Substitutions in a nanobody designed against UPF0235 protein GEU88_19510

The target was UPF0235 protein GEU88_19510, from Actinomycetota.

Target sequence: MAEPDATIEVLVRPRAARDEVAGEHAGAIVIRVTAPPADGRANAAVRKLIAKRAGVAAGRVEIVRGQAARQKLVRVRGIEPGRLRSALLGYGTRQRPIRR

Starting nanobody, numbered sequentially along the chain: QVQLQESGGGLVQAGGSLRLSCAASGRTSSISATGWYRQAPGKEREFVATIFSSGFTEYADSVKGRFTISRDNAKNTVYLQMNSLKPEDTAVYYCAAIVNRGVYSYTNESYYDYWGQGTQVTVSS

Co-folded model of the target and the binder:
């Protein structure tokens, strides 16, 4: 039986103060990274951050297009697309008791 | 809020080519991806190709190297250039769009919000 997977567009904002998911813009997940954009460390940071938010091992996150670019296509195995969306976009808004 | 209209289907000999068009109207700036699906008689609808708003493209293995998806943003039209056609490519071809959100699945038809009516492609031997 096939395992669920999701594929998302990522826009990398390099040379940021910290690694973080910064929401969705024009259909892409904006990810800020401290590393330079063409550095292998930037790709590692993107994979690590997405894996942590999705609750999957880092090996389940693959950059399938745009390895050397700020725009990337990223595949995440082991998570339903709707759950991935909630994990990436809902993180920045806390519910009770911290719902602003 | 998005309407899609396919055109360009028809009858073609094996080895031939066709170009399908998917003209979008309405709130086209909200489209995150446009894809093509096909359904042959007696079969489930299957993914063919998708173009993301970023310009990235993805293809089903069965068509890779023969089909090319492209977009003309000025005309709000997505094209599927189909080369080296085989009888197995005979199907109704549908275009579909994901709108108002990022793309999270492009091969699962349930994630596409709007669908065209379909255009018949028949490849004879």
């Amino acid at each position: 039986m096939a395992e669920p997977d999701a594929t998302i567009e990522v826009l990398v904002r390099p040379r940021a103060a910290r690694d973080e998911v910064a929401g969705e813009h024009a259909g892409a997940i904006v990810i800020r990274v401290t590393a330079p954009p063409a550095d292998g460390r930037a790709n590692a940071a993107v994979r690590k951050l997405i894996a942590k938010r999705a609750g999957v091992a880092a090996g389940r996150v693959e950059i399938v297009r745009g390895q050397a670019a700020r725009q990337k296509l990223v595949r995440v195995r082991g998570i339903e697309p709707g759950r991935l969306r909630s994990a990436l976009l809902g993180y920045g808004t806390r519910q009770r008791p911290i719902r602003r | 809020q998005v309407q899609l209209q396919e055109s360009g289907g028809g009858l073609v000999q094996a080895g031939g080519s066709l170009r399908l068009s998917c003209a979008a109207s309405g709130r086209t700036s909200s489209i995150s991806a446009t894809g093509w699906y096909r359904q042959a008689p007696g079969k489930e609808r299957e993914f063919v190709a998708t173009i993301f708003s970023s310009g990235f493209t993805e293809y089903a293995d069965s068509v890779k190297g023969r089909f090319t998806i492209s977009r003309d943003n000025a005309k709000n039209t997505v094209y599927l250039q189909m080369n080296s056609l085989k009888p197995e490519d005979t199907a109704v071809y549908y275009c579909a769009a994901i709108v108002n959100r990022g793309v999270y699945s492009y091969t699962n038809e349930s994630y596409y919000d709007y669908w065209g009516q379909g255009t018949q492609v028949t490849v004879s031997s």

All structures and binding effects described here came from computational prediction, and none was measured.

We begin with F56Q, in the nanobody's CDR2 loop, which was expected to reduce affinity sharply. The phenylalanine had lain against target R65, Q71, K72 and L73. Glutamine kept R65 and hydrogen-bonded to the Q71 backbone, but that apparently could not replace a broad aromatic surface. The starting design remained the parent sequence, the best so far and the basis for the next variant.

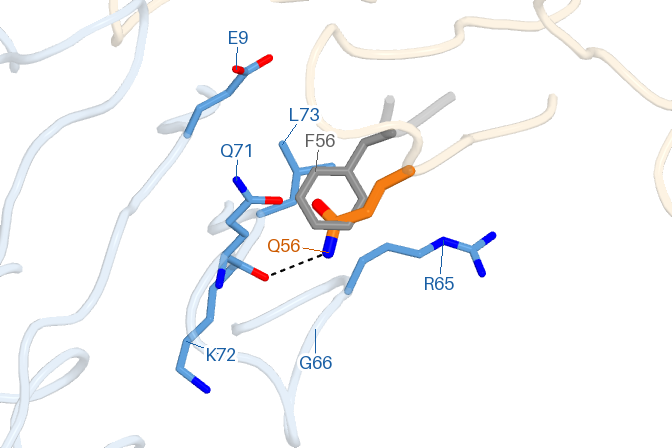
F56Q, with the old side chain gray, the new one orange and target residues, including R65, Q71, K72 and L73, blue. Here and below, any dashes link polar atoms that lie close in one sampled model; some don't hold up in repeat predictions, and the text doesn't count them.

The next variant combined S54F in CDR2 with Y104H in CDR3 and was expected to be a stronger binder. F54 gave up serine's side-chain hydrogen bond to target E9, kept the backbone one, and settled against E9, V10, A28 and Q71. H104 retained the backbone pairing with target T7 and rested against that residue, but lost tyrosine's contacts with I8, E24, P81, L84 and R85. Binder F52 also reached target T7, and binder S53 gained a backbone hydrogen bond to target E9. Neither substitution could be credited alone, and both entered the parent sequence.

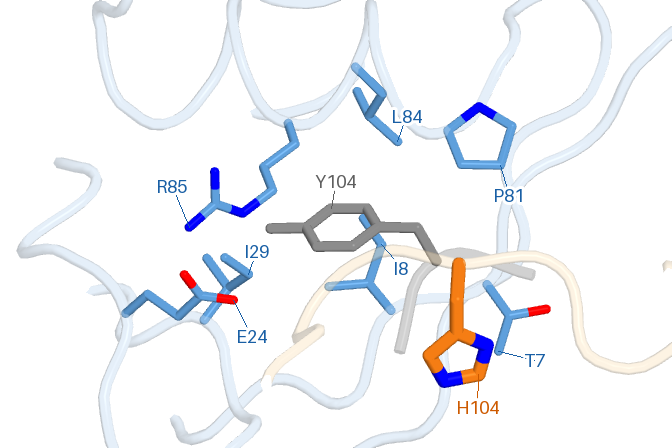
Y104H beside target T7, I8, E24, P81, L84 and R85.

Y111L, in CDR3, was expected to reduce affinity and was dropped. Both side chains touched P81 in a target helix, so the contacts alone did not explain the loss, though a flat ring often fits against proline better than a branched chain does.

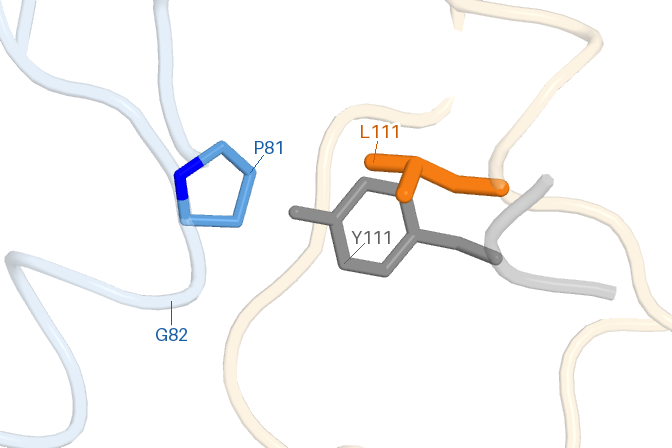
Y111L near target P81 and G82.

With S105D, also in CDR3, predicted affinity hardly moved, and serine stayed. Both residues only grazed target D5 and P81, which probably left the added charge little to act on.

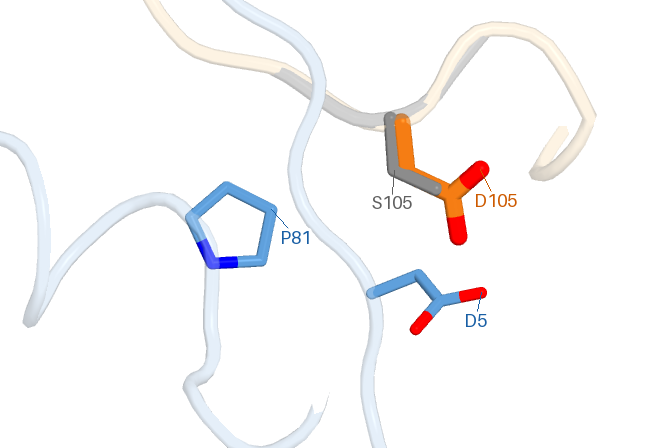
S105D with target D5 and P81.

R101E reversed a CDR3 charge and was expected to leave affinity about the same. Arginine had merely brushed target E24 and G27, whereas glutamate formed a salt bridge with target R85. Meanwhile, binder F54 lost contact with target V10. Surface salt bridges often barely repay the cost of displacing water, which may have applied here. The parent sequence kept R101.

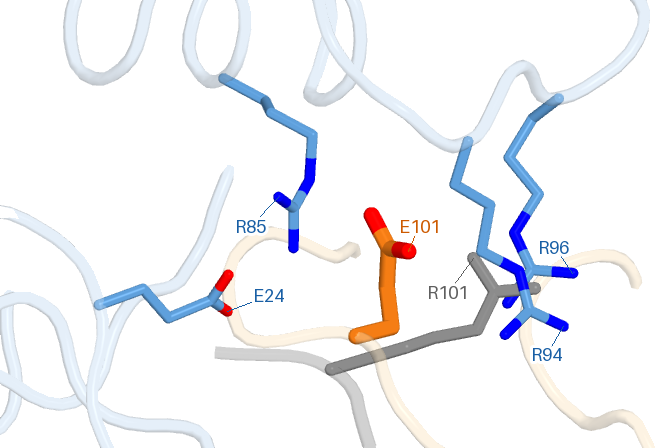
R101E among target E24, R85, R94 and R96.

Pairing T57D in CDR2 with R101K gave a variant expected to bind much like the parent sequence, and neither substitution was kept. D57 turned a glancing contact with target R65 into a salt bridge and a backbone hydrogen bond, while K101 stayed at the fringe of target E24 and G27. Again, extra polar contacts came without a predicted benefit.

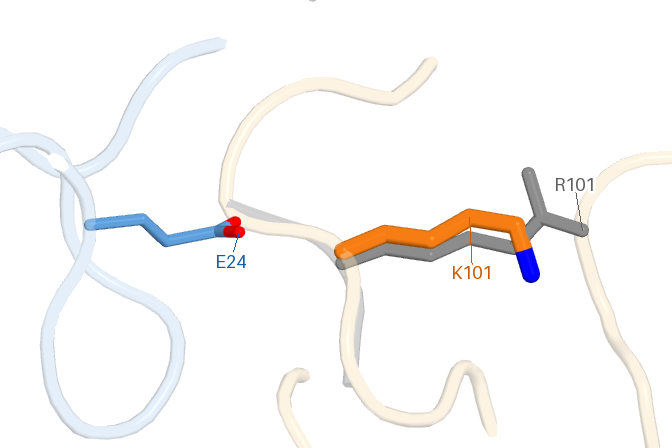
R101K next to target E24.

F56R was expected to make a far weaker binder and was set aside. Phenylalanine had covered target R65, G66, Q71, K72 and L73, but the variant could not be placed reliably, so its contacts were unknown. Losing the ring and bringing a positive charge toward R65 and K72 were plausible causes.

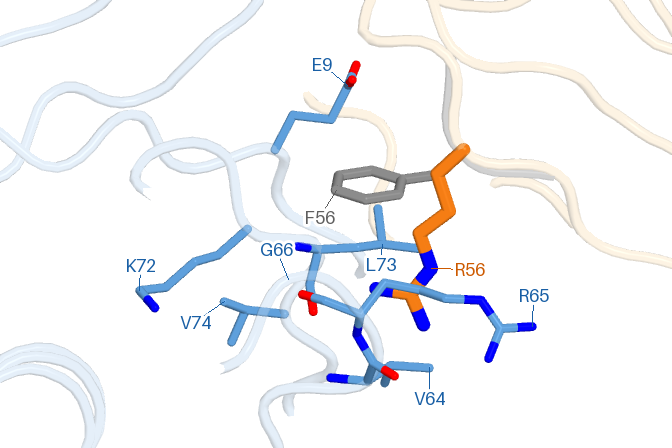
F56R laid onto the parent sequence's pose, near target R65, G66, K72 and L73.

V103A, in CDR3, was expected to enhance affinity. Valine had contacted target I8, I29, P81, L84 and R85, while alanine reached only P81. Binder Y106 gained a hydrogen bond to target R75, although binder S53 and G102 lost hydrogen bonds to target E9 and E24, respectively, and binder F54 left target V10. These mostly lost contacts did not explain the gain, but perhaps valine had crowded the loop against the target. A103 joined the parent sequence.

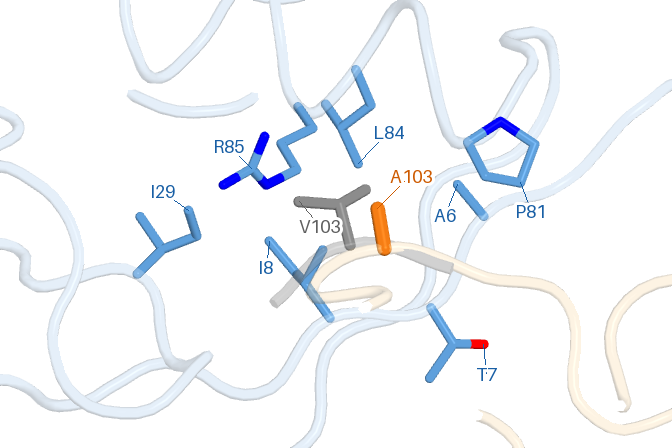
V103A facing target I8, I29, P81, L84 and R85.

One residue back, G102L was expected to give a stronger binder. Glycine had only skimmed the surface, whereas leucine nestled against target E24, G27, A28 and R85. It probably filled vacant space, helped by the fact that even charged residues offer nonpolar carbons along their side chains. L102 was carried forward.

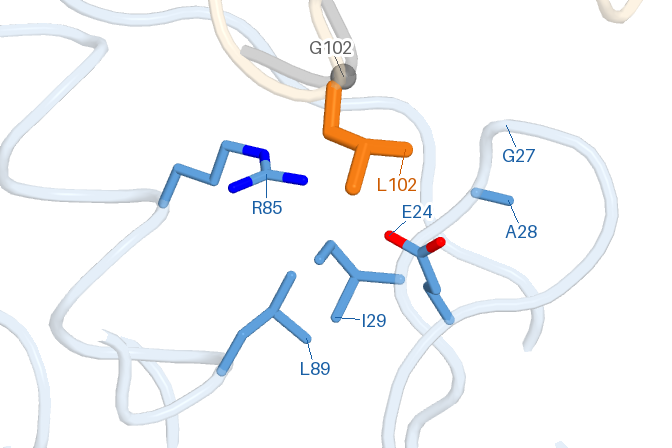
G102L with target E24, G27, A28 and R85.

F54S and L102G together restored two starting residues and were expected to reduce affinity greatly. Serine hydrogen-bonded to target E9 but lacked the ring's packing against E9, A28 and Q71, and the backbone bonds from binder positions 53 and 54 to E9 disappeared. Glycine surrendered leucine's close fit around target E24 and R85. The preceding variant suggested that losing leucine contributed, but the share due to F54S was not isolated. The parent sequence stood.

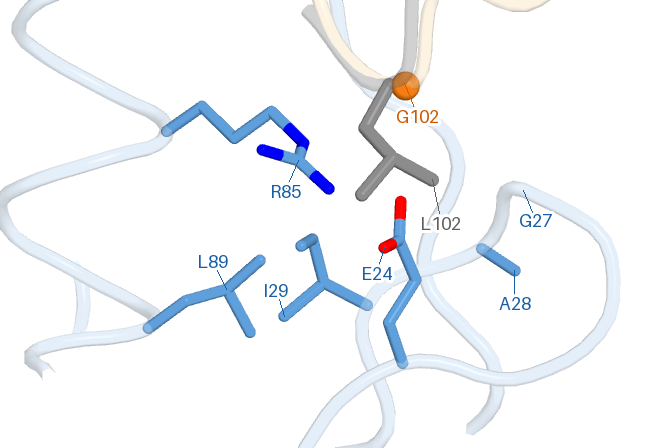
L102G with target E24, G27, A28 and R85.

The CDR3 variant Y106A was expected to be a much weaker binder, so tyrosine stayed. Its ring had rested on target T7, and alanine found no lasting partner. Binder F52 picked up T7, but binder E58 lost its salt bridge to target R65, suggesting that the tyrosine helped seat the wider interface.

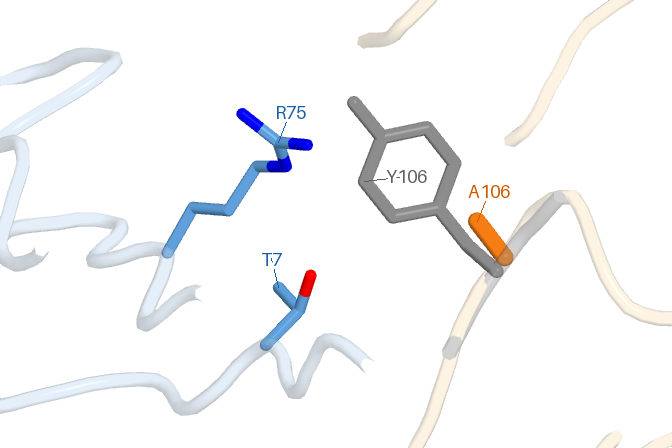
Y106A near target T7 and R75.

F54M was expected to have little effect on affinity and was not adopted. Methionine preserved the backbone hydrogen bond to target E9 and the packing against E9 and Q71, while exchanging A28 for L11. Binder L102 also lost touch with target A28. A large nonpolar side chain seemed sufficient here, with or without a ring.

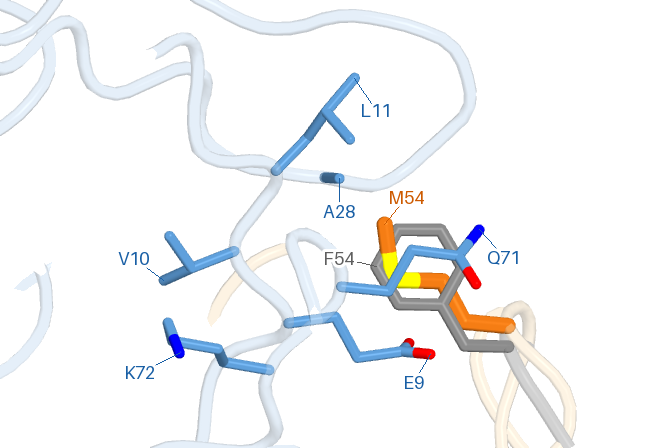
F54M among target E9, L11, A28 and Q71.

H104Q was expected to yield a weaker binder, and histidine was retained. Glutamine made the same backbone pairing and packing with target T7, and binder F52 added a T7 contact, so the contacts offered no clear reason for the decline.

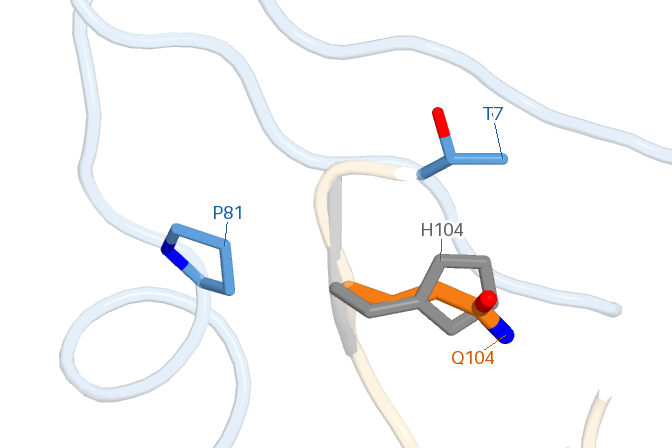
H104Q beside target T7 and P81.

For S53G, in CDR2, expected affinity was essentially unchanged. Both residues hydrogen-bonded to target E9 through the backbone, which likely made the side chain dispensable. The parent sequence kept serine.

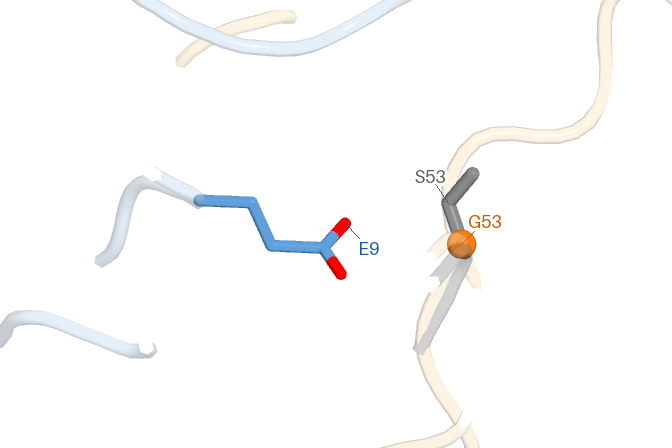
S53G next to target E9.

Y111F was expected to bind about as well as the parent sequence and was not carried forward. Phenylalanine lay against target P81 as tyrosine had. Set beside the earlier leucine variant, this suggested that the ring mattered and the hydroxyl added little.

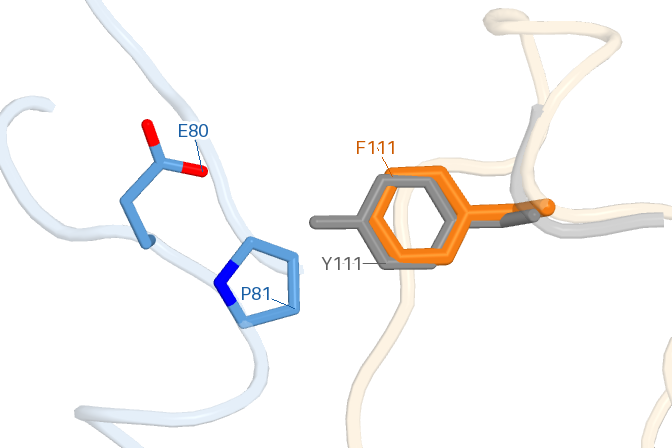
Y111F near target E80 and P81.

Combining F56L with A103V was expected to reduce affinity severely, and both were discarded. L56 held target K72 and L73 but lost R65, G66 and Q71, while V103 regained target I8, L84 and R85. Binder E58 shifted from target L73 to V64, binder S53 gained a hydrogen bond to target E9, and binder K64 approached the like-charged target R65. Earlier variants had favored both phenylalanine at 56 and alanine at 103, so either substitution could have contributed.

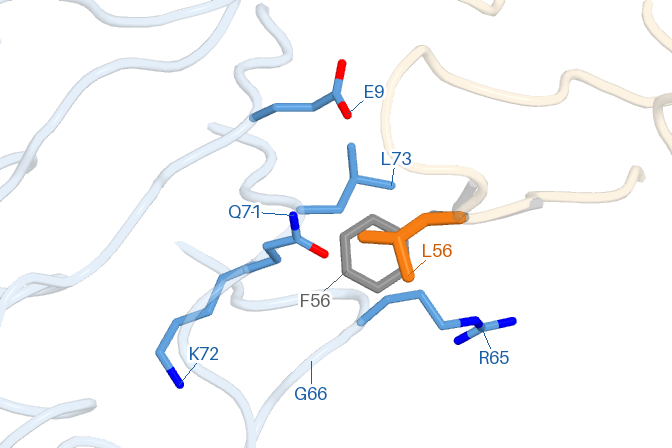
F56L facing target R65, G66, Q71, K72 and L73.

The variant carrying F56P and Y106V was expected to be a far weaker binder and was not kept. It removed the rings that had met the target's R65 and L73 patch and its T7, and no dependable binding arrangement emerged. Proline might also have distorted CDR2, but the two effects could not be separated.

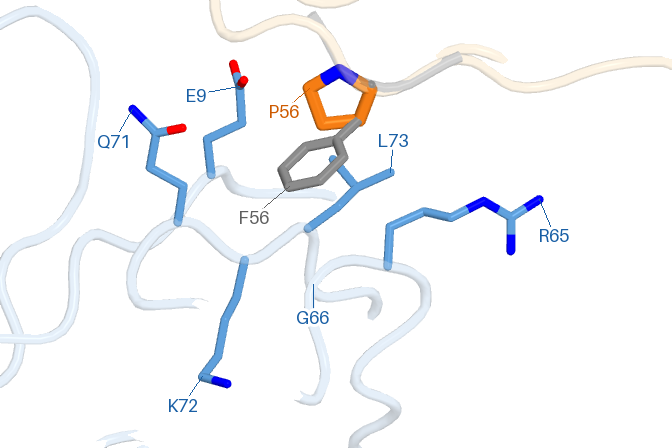
F56P superimposed on the parent sequence's pose, with target R65, Q71, K72 and L73.

The best design overall therefore carried S54F, G102L, V103A and Y104H. It was expected to be a much stronger binder than the starting nanobody, and its interface was modelled with confidence.

Final sequence: QVQLQESGGGLVQAGGSLRLSCAASGRTSSISATGWYRQAPGKEREFVATIFSFGFTEYADSVKGRFTISRDNAKNTVYLQMNSLKPEDTAVYYCAAIVNRLAHSYTNESYYDYWGQGTQVTVSS

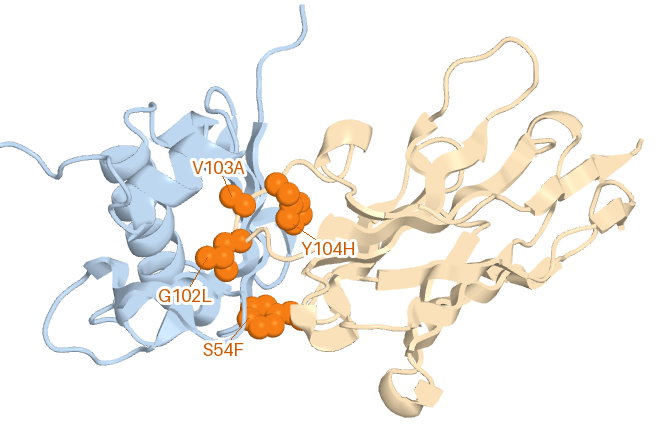
The whole final complex, with the target pale blue, the binder pale orange and side chains that differ from the start as orange spheres.

So what did this target want? In CDR2, the predictions favored phenylalanine at 56, spread across target R65, G66 and Q71 to L73, and a large nonpolar residue at 54, either phenylalanine or methionine, against target E9 and Q71. Around these sat backbone hydrogen bonds from binder 53 and 54 to target E9, binder F52 against target E9 and L73, and a salt bridge from binder E58 to target R65, though positions 52 and 58 were never varied.

In CDR3, the predictions favored leucine over glycine at 102, alanine over valine at 103, histidine over glutamine at 104, tyrosine at 106 against target T7, and an aromatic ring at 111 against target P81. They argued against removing the rings at 56, 106 or 111, and showed no advantage for new salt bridges from 57 or 101. Overall, predicted affinity seemed to depend more on side chains of the right size and shape than on additional polar contacts.